The target is the flagellar basal-body rod protein FlgC from a Bdellovibrionales bacterium.

Target sequence: MFGKVYDIAAAAMSANRLRINTIASNIANANTTKTDEGGPYKRKDVALRATDIQGDEFASALDRASMKSVAVAAVVEDQSEPRMVYDPAHPDADPKTGMVAMPNINPVTEMVNMLSASNAYKAAAEVVNVSKQMTQVLERLAQRF

Starting binder sequence: SSISSKEFKSILKKLEKKFPGNKADMIDAFKQVLDDDDDDDDDGGKLSKKARQVIEVIIKFLQ

Modelled complex:
Amino acid sequence: MFGKVYDIAAAAMSANRLRINTIASNIANANTTKTDEGGPYKRKDVALRATDIQGDEFASALDRASMKSVAVAAVVEDQSEPRMVYDPAHPDADPKTGMVAMPNINPVTEMVNMLSASNAYKAAAEVVNVSKQMTQVLERLAQRF
Amino acid sequence: SSISSKEFKSILKKLEKKFPGNKADMIDAFKQVLDDDDDDDDDGGKLSKKARQVIEVIIKFLQ
């Protein structure tokens, strides 16, 4: 019982940690107009995939429909068009138009997403800590009795 | 270049406006993410240096 709850919570912690890393990269590169690939930095996102819940003790149709674990499937690039900004003094400005291709990143949205990922991480970490505490209590009782 | 310090502070003020009265909860969530980024997570991945830096600046601003 606690092993499966632990695994689901640990997977959620791992997924949200990657989301935080990805969001931090987006924030750090919100004004990066030139990358090694050419053109502006492209916003990255974390795609999630439902994974099988192991063990038949969660086998009721309602439990399986309601309590799927998640895993990271990929870090993907946002395909939205760059934001075009008129700034002829910018080193990466088009010399004919004065326009700069900027990443299509809203830093406010990214920070809201970072808070959301941090809260999800915290919630999962609390489940892990409770599961560890209960396991420790049961182990101590088994040793005495 | 990256976001300037003045722009970052302006963005954080907008974040606070959207979540008034939740400052302590936001700090706690971020601190727990930092505290859990230790030896137990070596096999499961770690926060990037950028992520730690962004989180630390956010916490400092909220305090």
């Amino acid at each position: 019982m606690f092993g499966k709850v632990y695994d689901i919570a640990a997977a959620a912690m791992s997924a949200n940690r990657l989301r935080i890393n990805t969001i931090a990269s987006n924030i750090a590169n919100a004004n990066t107009t030139k990358t090694d690939e050419g053109g502006p930095y492209k916003r990255k996102d974390v795609a999630l995939r439902a994974t099988d819940i192991q063990g038949d003790e969660f086998a009721s149709a309602l439990d399986r429909a309601s309590m799927k674990s998640v895993a990271v499937a990929a870090v993907v690039e946002d395909q939205s068009e760059p934001r075009m900004v008129y700034d002829p003094a910018h080193p990466d400005a088009d010399p004919k138009t004065g326009m700069v291709a900027m990443p299509n990143i809203n830093p406010v949205t990214e920070m809201v997403n970072m808070l959301s990922a941090s809260n999800a991480y915290k919630a999962a970490a609390e489940v892990v800590n409770v599961s560890k505490q209960m396991t420790q209590v049961l182990e101590r009782l088994a040793q005495r009795f | 270049s990256s976001i300037s310090s003045k722009e970052f502070k302006s963005i954080l003020k907008k974040l606070e406006k959207k979540f008034p009265g939740n400052k302590a909860d936001m700090i706690d969530a971020f601190k727990q993410v930092l505290d859990d980024d230790d030896d137990d997570d070596d096999d499961g991945g770690k926060l990037s240096k950028k992520a730690r830096q962004v989180i630390e600046v956010i916490i400092k601003f909220l305090q």

Binding was never measured, so every structure and outcome here is a computed prediction.

The first mutant, E7V, is predicted to leave binding about the same. The starting design has no reliably placed binding mode, and the valine that replaces glutamate in its first helix finds no lasting contact with the target. The substitution is not kept.

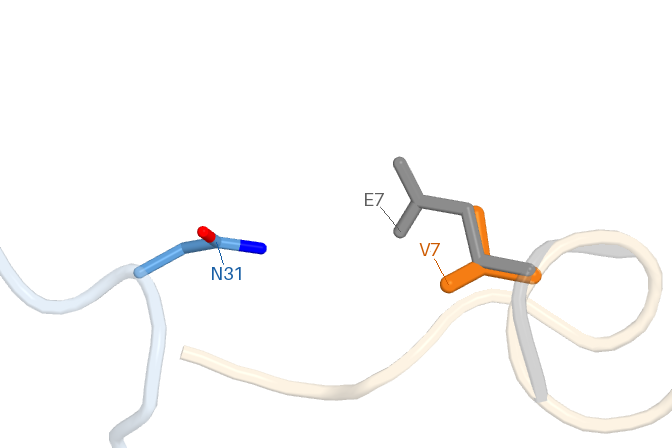
E7V near target N31, with the old side chain in gray, the new one in orange and target residues in blue. Throughout, dashed lines are the polar contacts of just the one model drawn; the text goes by what most predictions agree on, which may be fewer bonds.

E7K is expected to neither help nor hurt relative to the starting design. Reversing the charge at this position leaves the binder's placement just as uncertain, so E7 stays.

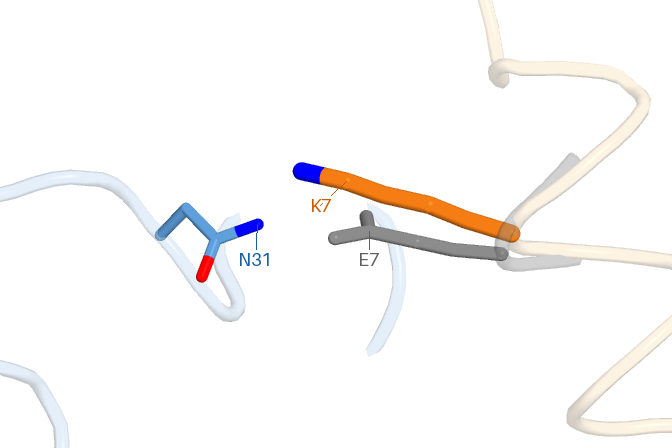
E7K, shown with target N31.

I11N is predicted to boost binding greatly. The binder now settles into a defined position, with N11 in its first helix lying against target P107, V108 and M111. A polar amide is a surprising improvement over isoleucine beside such a nonpolar patch, and the contacts do not explain the size of the gain. This mutant becomes the best design so far.

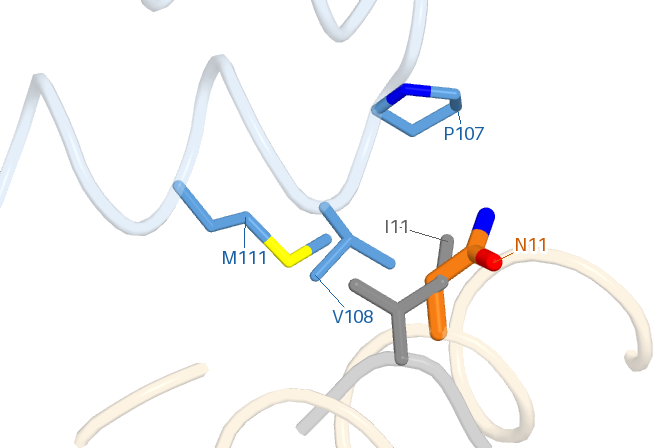
I11N with target P107, V108 and M111.

Made on that background, A51Y is predicted to bind far worse. The alanine, in the binder's third helix, sits against target N21; with tyrosine there, the binder no longer has a dependable placement. The likely reason is that a space suited to a methyl group cannot hold an aromatic ring. A51 stays.

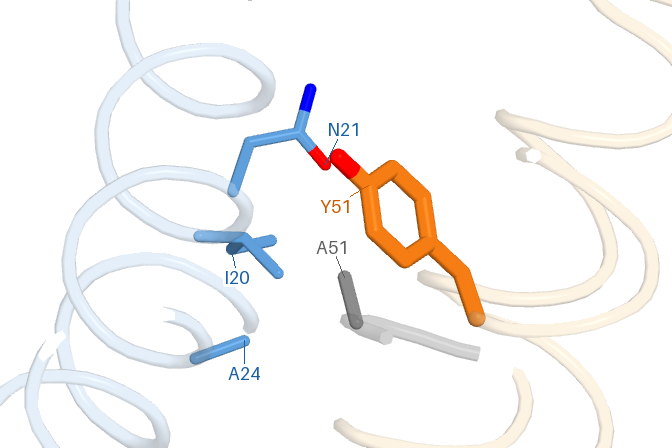
A51Y laid onto the earlier design's pose, with target I20, N21 and A24.

I55L, one turn along the same helix, is expected to help. Isoleucine only grazes target I20 and M114, whereas leucine rests firmly against M114, and binder A51 gains contact with target I20. Leucine branches farther from the backbone, which may let it fit better against the flexible methionine. The best design so far now carries I11N+I55L.

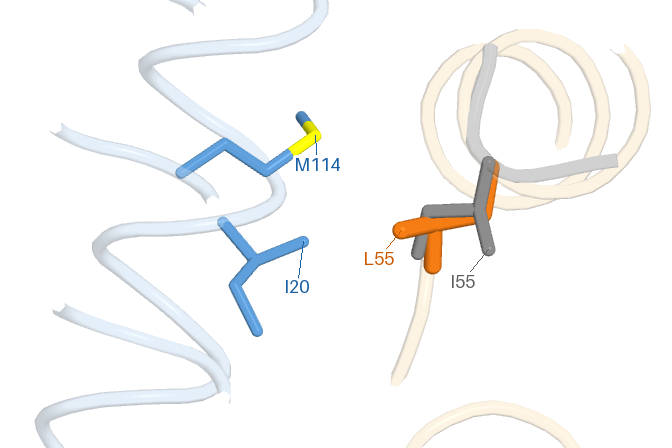
I55L with target I20 and M114.

S48T is predicted to be harmless, but no improvement. This binder loop residue hydrogen-bonds to target N21 through its backbone, so either side chain preserves the bond. Threonine adds some packing against that asparagine and binder G44 gains a backbone hydrogen bond to target R17, while binder A51 loses touch with target I20. Serine is retained.

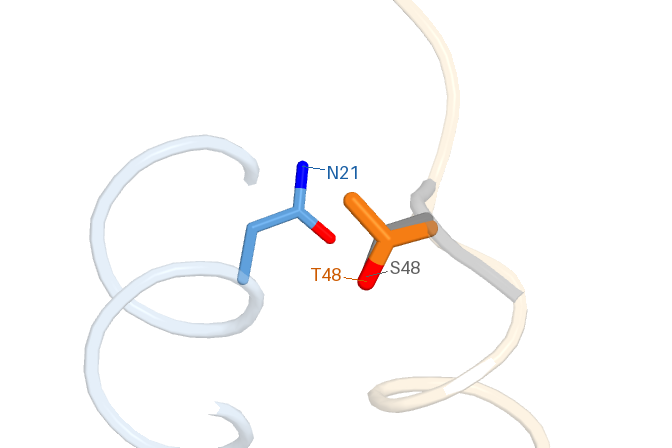
S48T with target N21.

With K50N, predicted binding hardly moves. Lysine and asparagine at this third-helix position both lie against target A24 and A28, which offer no charge for a lysine to pair with. Binder S48 gains packing with target N21, and binder A51 loses it with target I20. The substitution is set aside.

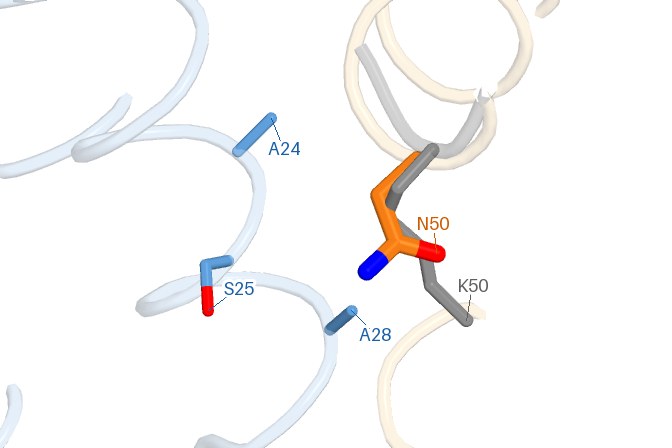
K50N with target A24, S25 and A28.

K50E is likewise expected to make little difference. Glutamate touches target S25 and A28 instead of A24 and A28, and binder A51 again parts from target I20. Since positive, neutral and negative side chains fare alike, charge seems unimportant here. K50 remains.

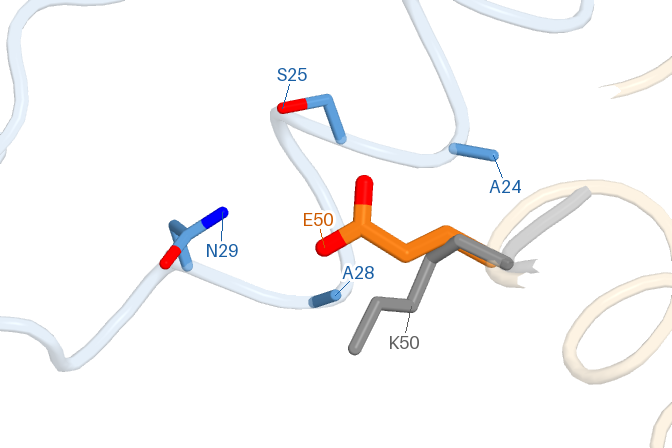
K50E with target A24, S25, A28 and N29.

The double mutant L12V+Q32R is predicted to bind better. In the binder's first helix, the smaller valine keeps leucine's contact with target M111. In the second, arginine lies along target K122 as glutamine did, and adds a salt bridge to target E126. Contacts from binder N11 to target P107 and from binder A51 to target I20 disappear. This comparison alone cannot assign the gain to either substitution, and both join I11N and I55L in the best design so far.

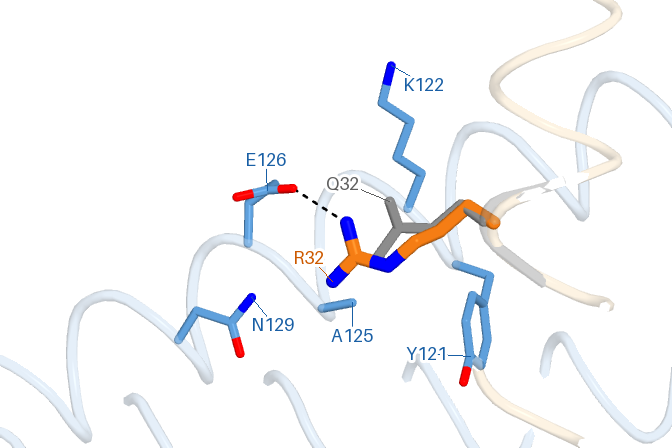
Q32R with target Y121, K122, A125, E126 and N129.

K50A is predicted to be harmless. The lysine's contact with target A28 gives way to a faint brush between alanine and target A24. Removing most of the side chain at no apparent cost suggests that it contributes little to the interface. The substitution is not adopted.

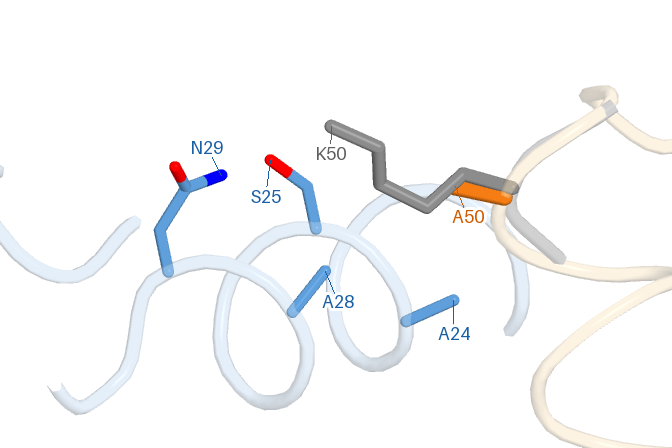
K50A with target A24, S25, A28 and N29.

S2E+K50A is predicted to bind about as well as the best design so far. Near the binder's N-terminus, serine just reaches target N31, and glutamate only skims target A28 and N31. A50 again grazes target A24, and binder L47 loses contact with target I20. Both substituted positions appear peripheral, and neither change is kept.

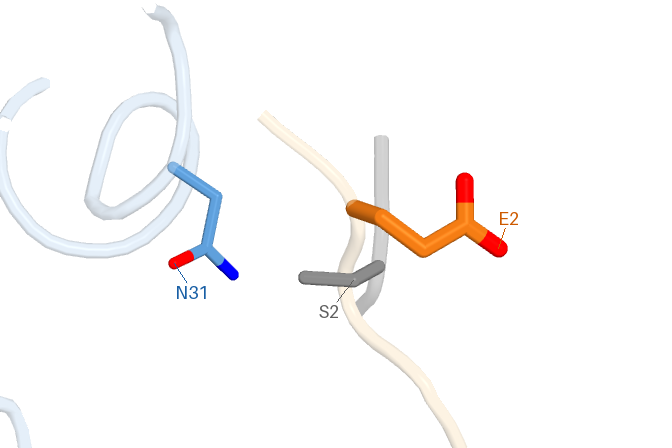
S2E with target N31.

The reversion R32Q is expected to leave binding essentially unchanged. Glutamine keeps the packing against target K122 but gives up the salt bridge to target E126, so that ion pair seems to be worth little, as is common for pairs exposed to water. This mutant still carries V12, which points to L12V as the likelier source of the earlier gain, although its unchanged contact does not reveal why. R32 stays.

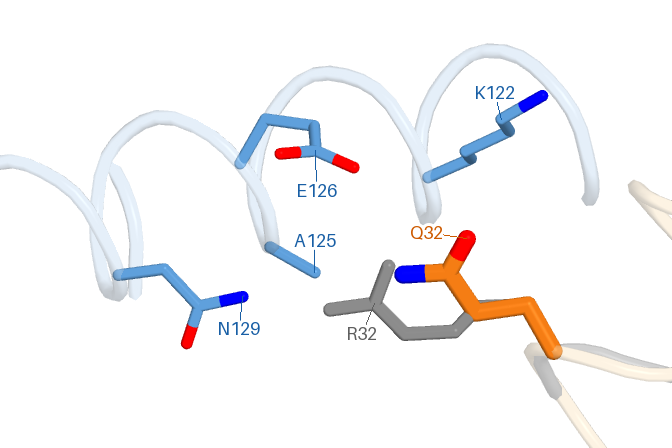
R32Q with target K122, A125, E126 and N129.

For N22K+I58A, the prediction is again little change in binding. Binder loop position 22 makes no persistent target contact with either side chain. In the third helix, I58 lightly touches target M111 and M114, and alanine keeps only the light touch on M111. Binder A51 regains target I20 while binder N11 loses target M111. Position 58 apparently needs little bulk, and the pair is not carried forward.

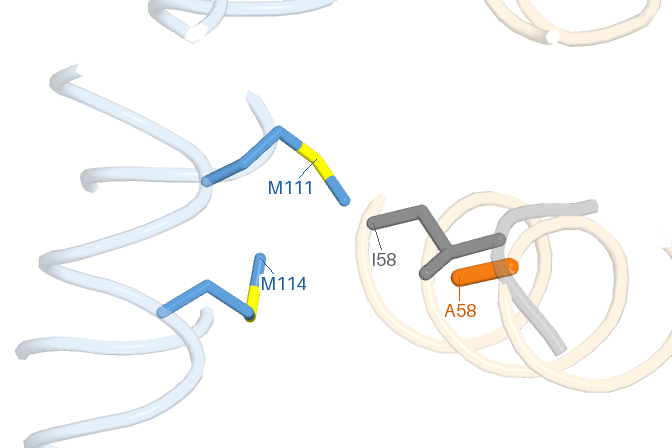
I58A with target M111 and M114.

D36W is predicted to be neither helpful nor harmful. The aspartate, in the binder's second helix, contacts target Y121 and hydrogen-bonds to it. Tryptophan loses that bond but spreads across target M13, Y121, A125 and N129. Meanwhile binder R32 moves close to the like-charged target K122, and binder A29 loses target S118. These costs may offset the broader packing, and D36 is retained.

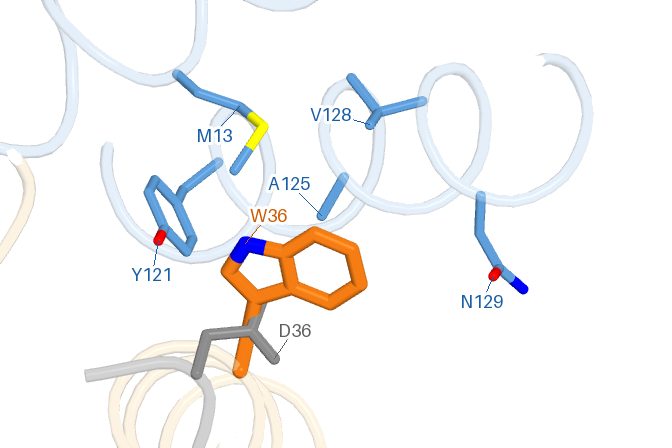
D36W with target M13, Y121, A125, V128 and N129.

R32Y is expected to bind much as the best design so far does. The ring lies against target Y121, K122 and A125, replacing the salt bridge to target E126 with wider packing, while binder A29 loses contact with target S118. An aromatic side chain fits here without evident advantage, so arginine stays.

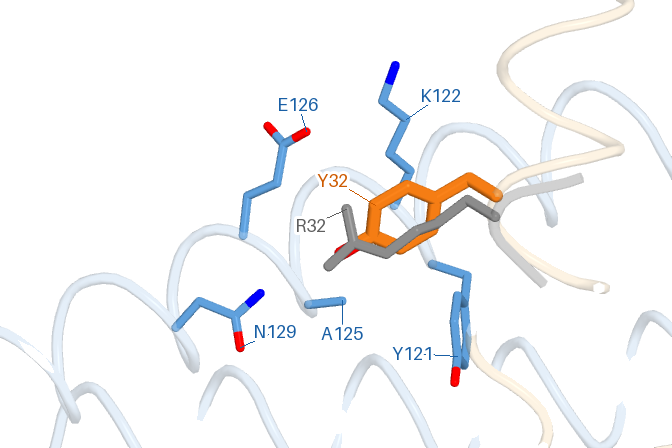
R32Y with target Y121, K122, A125, E126 and N129.

D28E+I58P is predicted to diminish binding sharply. In the binder's second helix, glutamate preserves aspartate's salt bridge to target K122 and adds packing against it. P58 loses isoleucine's light contacts with target M111 and M114, and binder R32 loses its bridge to target E126. Neither substitution is tested alone, but proline is the stronger suspect: it lacks the backbone NH that a helix needs, whereas helix-friendly alanine was tolerated at the same position. Both are discarded.

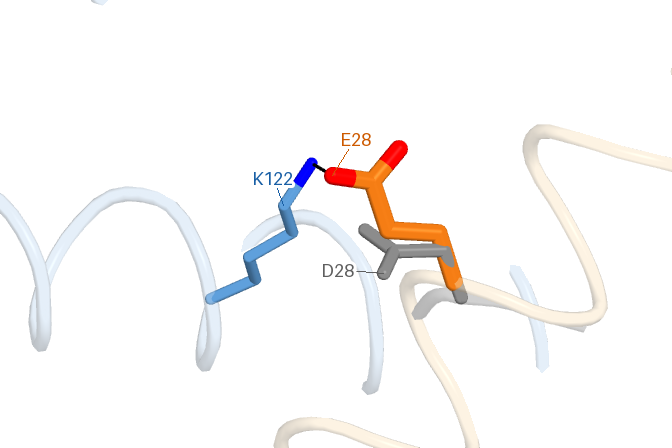
D28E with target K122.

A29L is expected to have no real effect on binding. Alanine in the second helix touches target S118, and leucine extends to target N119 and K122 as well. However, binder D28 loses its salt bridge, binder V33 loses target I20, and binder R32 nears the positive target K122. Binder N11 also trades target M111 for P107. The extra bulk seems to rearrange the interface without improving it, so A29 stays.

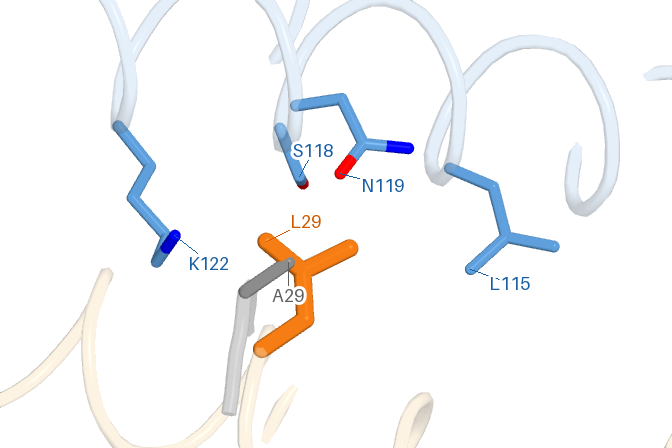
A29L with target L115, S118, N119 and K122.

R32H is predicted to be harmless too. Histidine keeps the contact with target K122 but forms no bridge to target E126, and binder A29 loses target S118. Every side chain tried at position 32 lies against that lysine, which may explain why they fare alike. The substitution is not kept.

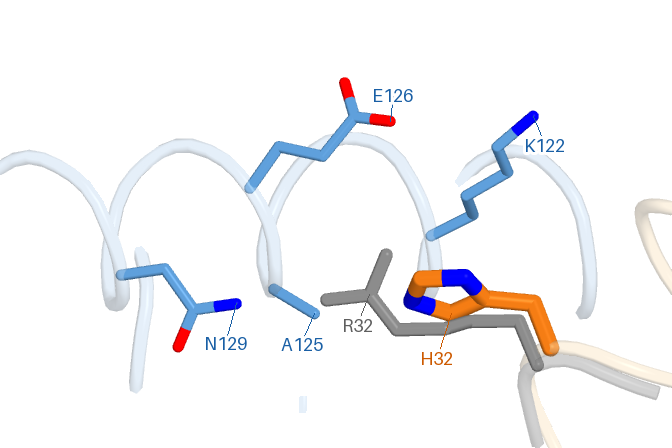
R32H with target K122, A125, E126 and N129.

The best design overall is I11N+L12V+Q32R+I55L, which is predicted to bind far better than the starting design and has a confidently modelled interface.

Final binder sequence: SSISSKEFKSNVKKLEKKFPGNKADMIDAFKRVLDDDDDDDDDGGKLSKKARQVLEVIIKFLQ

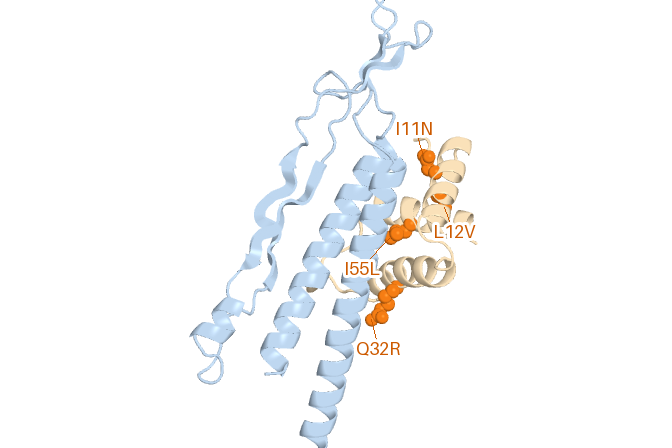
The final complex, with the target in pale blue, the binder in pale orange and side chains that differ from the start as orange spheres.

For this target, the predictions favor a binder that covers the nonpolar helical surface formed by target I20, I27, V108, M111, V112, M114 and L115. Binder F8, V12, L15, F19, M26, F30, V33, L47, V54 and L55 supply the hydrophobic side chains, though most were never varied. Shape seems to matter more than added bulk: the favored residues are asparagine at binder position 11 beside target V108 and M111, leucine at 55 against target M114, and probably valine at 12 against target M111.

Polar contacts border this surface. The backbone of the binder loop at G44, K46 and S48 hydrogen-bonds to target R17 and N21, while binder D28 pairs with target K122 and binder D36 bonds to target Y121. The last two contacts can each be lost without a predicted penalty when packing grows elsewhere. Binder position 32 accepts varied side chains that can lie along target K122, and position 50 tolerates changes of both size and charge.

The predictions argue against a bulky residue at binder position 51, where alanine sits close to target N21, and, less certainly, against proline in the third helix. They show no benefit from simply enlarging the side chains at positions 29 or 36 to touch more of the target.